# Mutating a minibinder against the deamidase CheD

The target was the probable chemoreceptor glutamine deamidase CheD from Rhodobacterales: MINMPDTRPKTVYVRQGDLAVSGDTDVVIATTLGSCVSACLWDPDRGVGGLNHIILPANPSTDRTSAAHGVNAMELLINDLLKLGARKSSLRAKIFGGSQMLSHASGIGLKNAEFVRAFLAAEGIPVDSSDTGGRMAREIRFWPTSGKAQQRLTSNQIREEISVPKPKPPEDDIEFF

The starting binder had 63 residues: MTKLIQLNPNRWYWIIGDVMYSAETAKDLVEFVREYIESGLGGFTEEEKEEFERQVKENPELQ

The site centered on the target strand running from Lys148 to Thr154. The binder's third strand paired with it backbone to backbone, while the binder's first helix lay against target Arg141, Lys148, Gln150, Gln151 and Arg152.

Every structure and outcome here was computed, and no affinity was measured. Each trial mutated the best binder so far, called the parent.

## Ser22 to Thr and Phe32 to Gln

Binder Ser22 paired its backbone with target Gln151, and Phe32, on the helix, packed against target Arg141, Gln150 and Gln151. Compared with the parent, the variant's predicted binding was far worse. No reliable pose emerged, so neither mutation could be singled out.

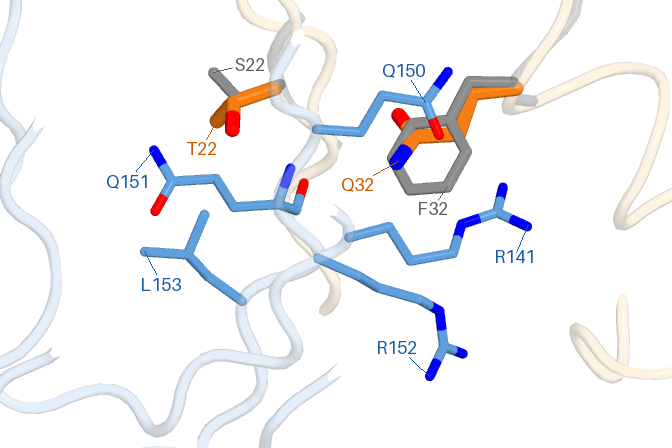
Ser22 to Thr and Phe32 to Gln, overlaid on the parent's pose, with old side chains gray, new ones orange and target Arg141 and Gln150 to Leu153 blue. In every panel, a dashed line is a polar contact in that particular model; the description keeps to bonds found in a majority of the models.

## Asp18 to His and Tyr21 to Ala

The binder's loop residue Asp18 only grazed the target, while Tyr21, on the third strand, packed on and hydrogen-bonded to target Arg152. The predicted consequence for binding was a large loss. The complex could not be modelled with confidence. Removing a ring that lay against arginine was a plausible cause, though not an isolated one.

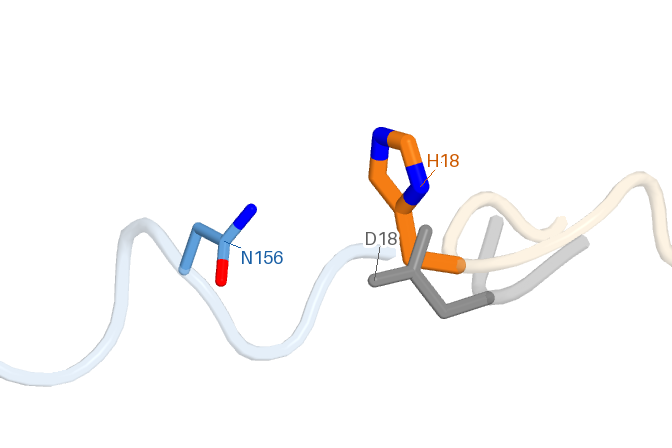
Asp18 to His, overlaid on the parent's pose near target Asn156.

## Tyr21 to Leu and Glu35 to Met

Tyr21 sat against target Arg152, and the binder's helical Glu35 formed a salt bridge with target Arg141. This variant was predicted to bind far more loosely. Again there was no trustworthy pose. Leucine lacks the aromatic face and methionine the negative charge that suit arginines, so either could have mattered.

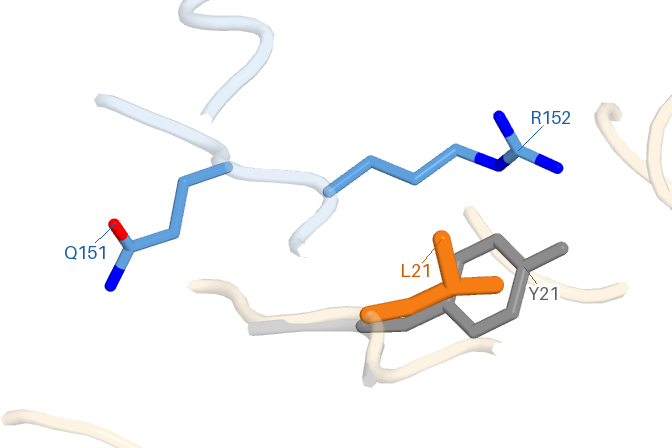
Tyr21 to Leu, overlaid on the parent's pose beside target Gln151 and Arg152.

## Glu24 to Asp

In the binder loop after the third strand, Glu24 packed on target Lys94 and Ala149, with a salt bridge to the first and a hydrogen bond to the backbone of the second. Predicted binding was judged better, and the variant became the parent. Aspartate gave up the packing but kept both polar links, perhaps making them with less flexibility to lose.

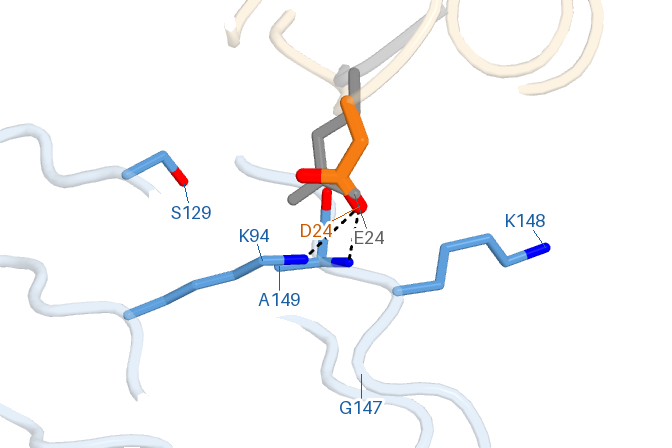
Glu24 to Asp with target Lys94, Ser129 and Gly147 to Ala149.

## Met20 to Ile and Phe32 to Gly

Binder Met20 paired its backbone with target Leu153 and packed on Leu153 and Met136, while Phe32 covered target Arg141, Gln150 and Gln151. The computed effect on binding was a loss. Isoleucine preserved methionine's contacts, but glycine only brushed target Gln150, making the missing ring the likelier cause.

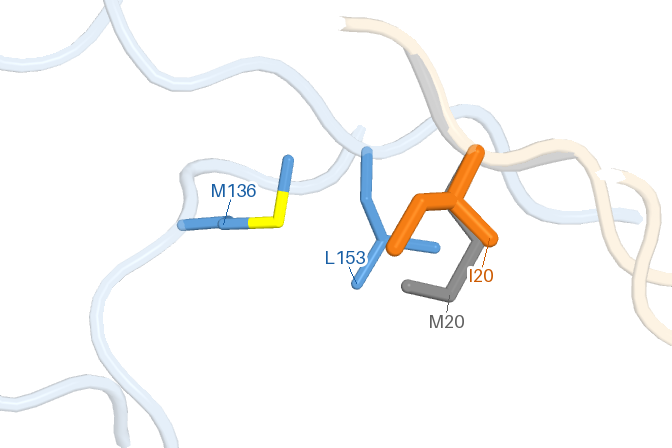
Met20 to Ile beside target Met136 and Leu153.

## Arg11 to Ala and Tyr36 to Gly

Arg11, on the binder's second strand, packed on target Phe96 and Ser129 and hydrogen-bonded to the backbone of Ala149, close to the like-charged Lys94. The binder's helical Tyr36 rested on target Arg152. The variant was expected to bind much more weakly. Neither replacement held a steady contact, and the pose shifted. Glycine may also have destabilized the helix.

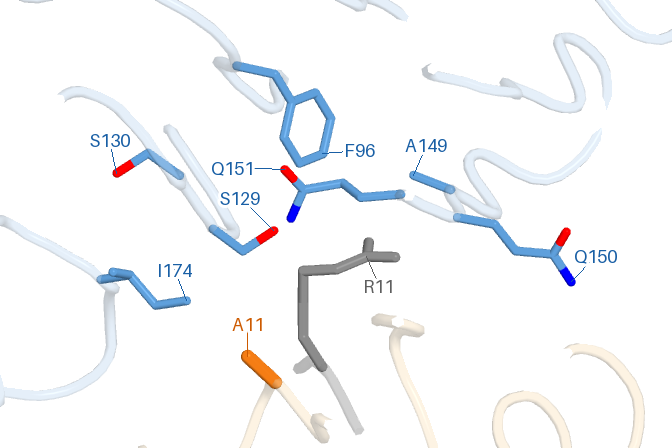
Arg11 to Ala near target Phe96, Ser129, Ser130 and Ala149.

## Tyr21 to His

In this parent, Tyr21 packed on target Arg152. On its own, the mutation made predicted binding far worse. The binder took a different pose, with histidine hydrogen-bonding to target Gln151. Along with the alanine and leucine variants, this suggested that Arg152 favors a large, electron-rich ring.

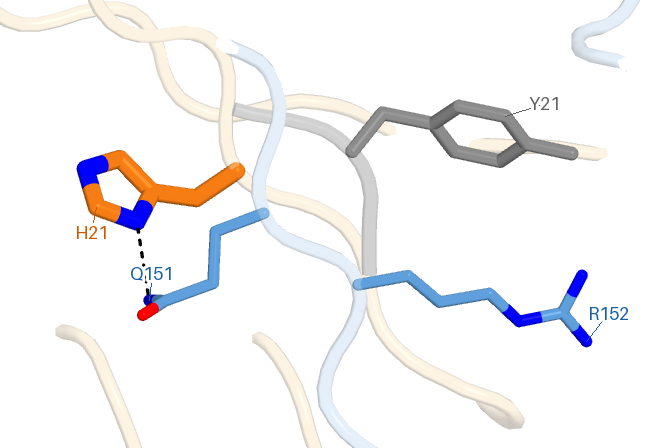
Tyr21 to His with target Gln151 and Arg152.

## Phe32 to Thr

Phe32 spanned target Arg141, Gln150 and Gln151. The modelled result was a large loss of binding. Threonine packed on and hydrogen-bonded to Gln150 alone, which apparently could not replace the ring's broad coverage. The contacts did not explain why the earlier glycine variant had suffered less.

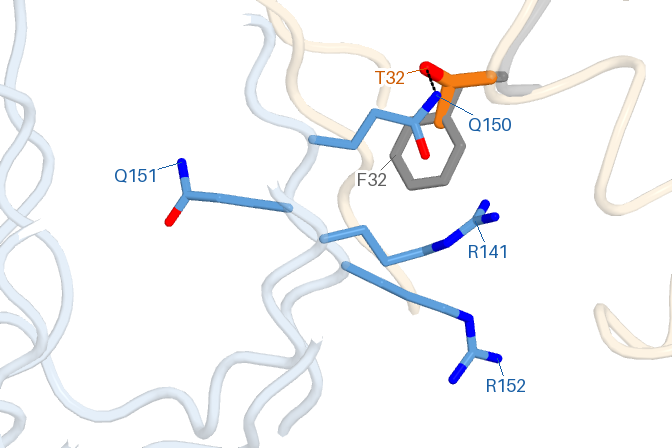
Phe32 to Thr with target Arg141 and Gln150 to Arg152.

## Ser22 to Arg and Asp28 to Glu

Ser22 paired with target Gln151 and also hydrogen-bonded to it separately. The binder's helical Asp28 made a salt bridge with target Lys148 and a hydrogen bond with Gln150. The variant was predicted to bind far less tightly. Arginine gained a salt bridge to target Asp131 but approached the positive Arg138, while glutamate held no steady contact. The pose shifted, and binder Asn10 and Arg11 lost contacts, suggesting that the longer side chains fitted poorly.

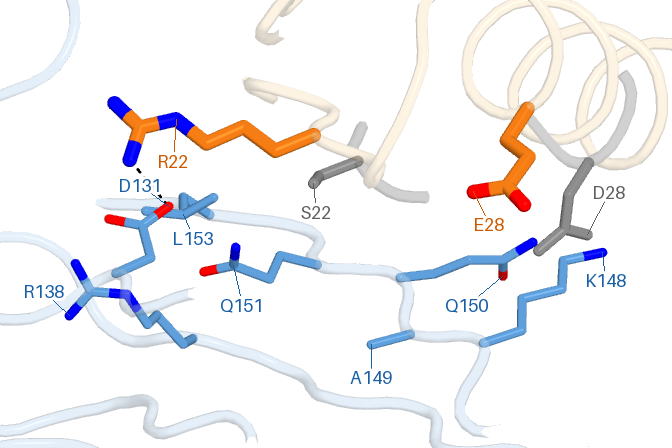
Ser22 to Arg and Asp28 to Glu among target Asp131, Arg138, Lys148, Gln150 and Gln151.

## Arg11 to Met and Gly42 to Leu

Arg11 touched target Phe96, Ser129 and Ala149, while the binder's loop residue Gly42 skimmed target Arg152. Predicted binding came out worse. In a shifted pose, methionine packed on target Ser129 and Asp131, and leucine added no real contact. Losing a backbone hydrogen bond or the loop's flexible glycine might have been responsible.

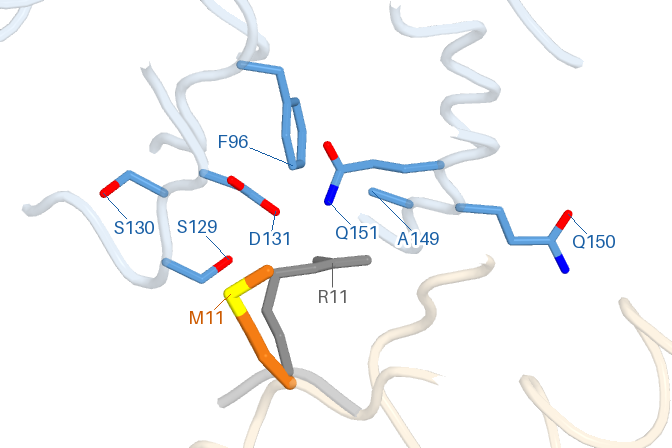
Arg11 to Met near target Phe96, Ser129 to Asp131 and Ala149.

## Ser22 to Gln

Ser22 both packed on and hydrogen-bonded to target Gln151. The change brought a predicted loss of binding. Glutamine kept the hydrogen bonds but not the packing. As with arginine here, the pose shifted and binder Asn10 and Arg11 lost contacts, so this position probably had little spare room.

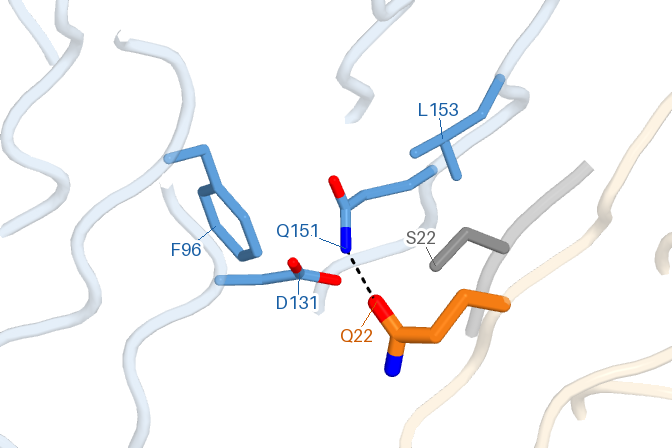
Ser22 to Gln with target Phe96, Asp131, Gln151 and Leu153.

## Asn10 to Tyr and Ala23 to Tyr

The binder's loop residue Asn10 hydrogen-bonded to the backbone of target Asp128, and Ala23, on the third strand, scarcely met target Ala149 and Gln150. The variant was expected to bind more loosely. Tyr10 packed on target Asp128 and Ser129, and Tyr23 on target Trp143 and Lys148 to Gln150. However, binder Ser22 lost a hydrogen bond and Phe32 left target Arg141, so the added bulk seemed to disturb existing contacts.

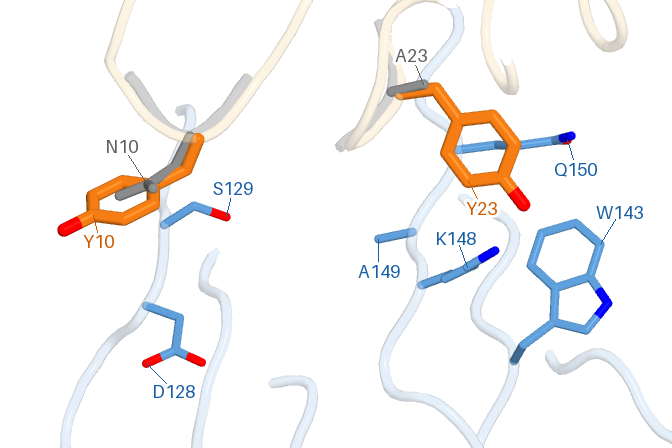
Asn10 to Tyr and Ala23 to Tyr with target Asp128, Ser129, Trp143 and Lys148 to Gln150.

## Arg11 to Gln and Met20 to Ala

Arg11 made its contacts near the positive target Lys94, and Met20 lay on target Met136 and Leu153. Predicted binding was judged better, and both mutations were carried forward. Glutamine hydrogen-bonded to the backbone of target Ser130. Alanine kept the strand pairing and packed on target Leu153 and Ile158, although binder Asn10 and Ser22 each lost a hydrogen bond. Removing charge repulsion while retaining a bond to the target's backbone may have helped, but neither mutation was tested alone.

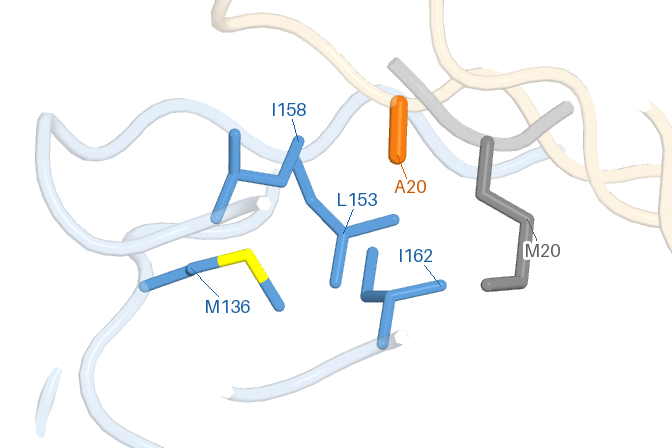
Met20 to Ala with target Met136, Leu153, Ile158 and Ile162.

## Lys3 to Val and Gln6 to Tyr

On the binder's first strand, Lys3 and Gln6 touched Phe177 and Asp172, respectively, in the target's C-terminal tail. The computed outcome was a loss of binding. The pose changed, and neither new residue kept a steady contact. Whether losing the tail contacts caused this was unclear.

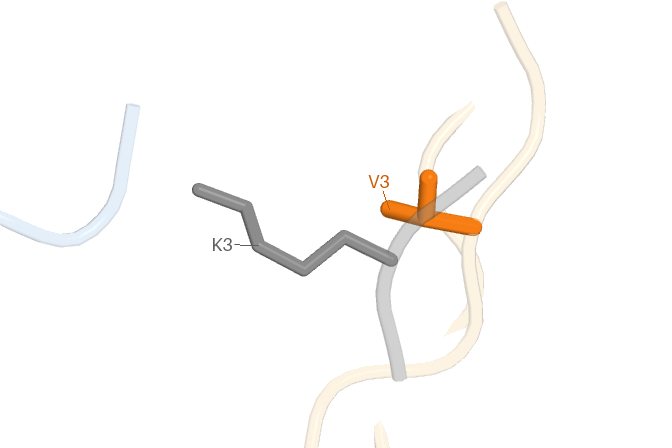
Lys3 to Val, with the old binder overlaid on the new pose and no target residue close enough to draw.

## Val19 to Ser and Ala26 to Leu

Val19, on the binder's third strand, packed on target Arg152 and Thr154, while the helical Ala26 had no steady target contact. The variant was predicted to bind more tightly and became the parent. Serine touched the target only lightly and leucine made no lasting contact, so the contacts did not explain the gain.

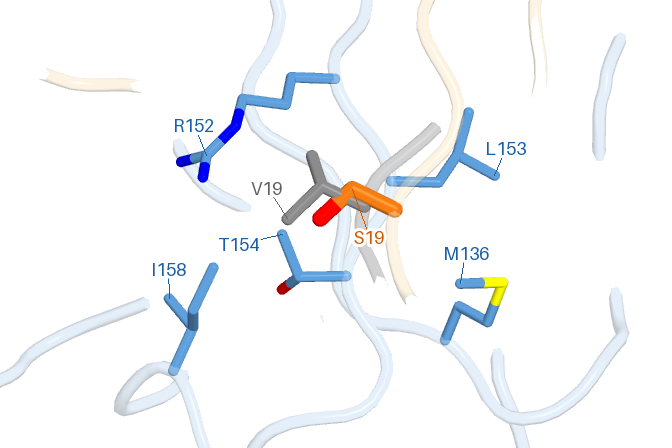
Val19 to Ser near target Met136, Arg152 to Thr154 and Ile158.

## Gln11 to His and Phe32 to Tyr

Binder Gln11 bonded to the backbone of target Ser130, and Phe32 lay across target Arg141, Gln150 and Gln151. Against the parent, predicted binding was worse. Histidine switched to target Asp131, while tyrosine kept the ring's contacts and added target Arg152. The lost backbone bond or the extra hydroxyl could have outweighed the new packing.

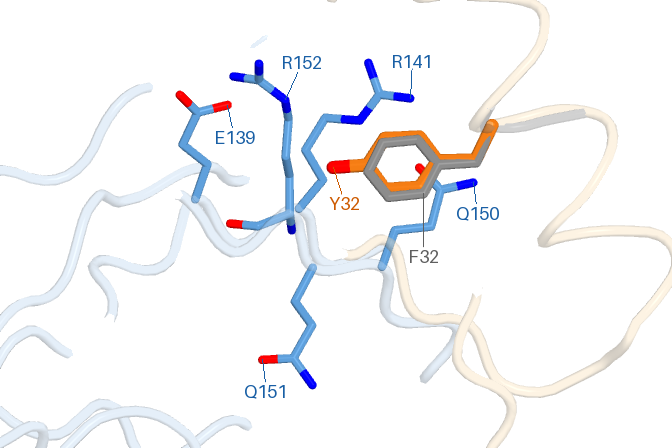
Phe32 to Tyr, with the old binder overlaid on the new pose, near target Glu139, Arg141 and Gln150 to Arg152.

## The resulting design

The best design carried Arg11 to Gln, Val19 to Ser, Met20 to Ala, Glu24 to Asp and Ala26 to Leu. Its interface was modelled with confidence, and its predicted binding was far better than that of the start.

Its sequence was: MTKLIQLNPNQWYWIIGDSAYSADTLKDLVEFVREYIESGLGGFTEEEKEEFERQVKENPELQ

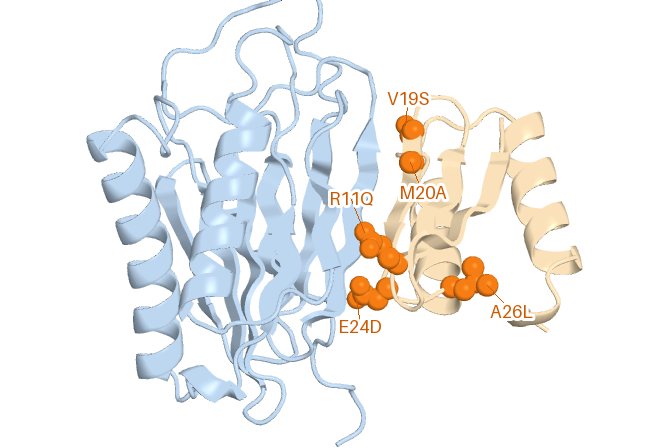
The final complex, with the target pale blue, the binder pale orange and the mutated side chains as orange spheres.

## What CheD wants from a binder

The predictions favored backbone pairing of binder positions 20 and 22 with target Leu153 and Gln151, with alanine sufficient at 20 and a small serine preferred at 22. They favored aromatic rings on the target's arginines and glutamines, most clearly Tyr21 on Arg152 and Phe32 across Arg141, Gln150 and Gln151. Binder Tyr36 also covered Arg152, and Tyr13, never mutated, met target Asp131.

Around these, the best model placed binder Asp24, Asp28 and Glu35 against target Lys94, Lys148 and Arg141, respectively, though only the preference at 24 was tested alone. A neutral glutamine at 11 bonded to the target's backbone.

The predictions argued against shrinking the rings at 21 and 32, enlarging position 22, and adding bulk that gains new contacts at the expense of existing ones.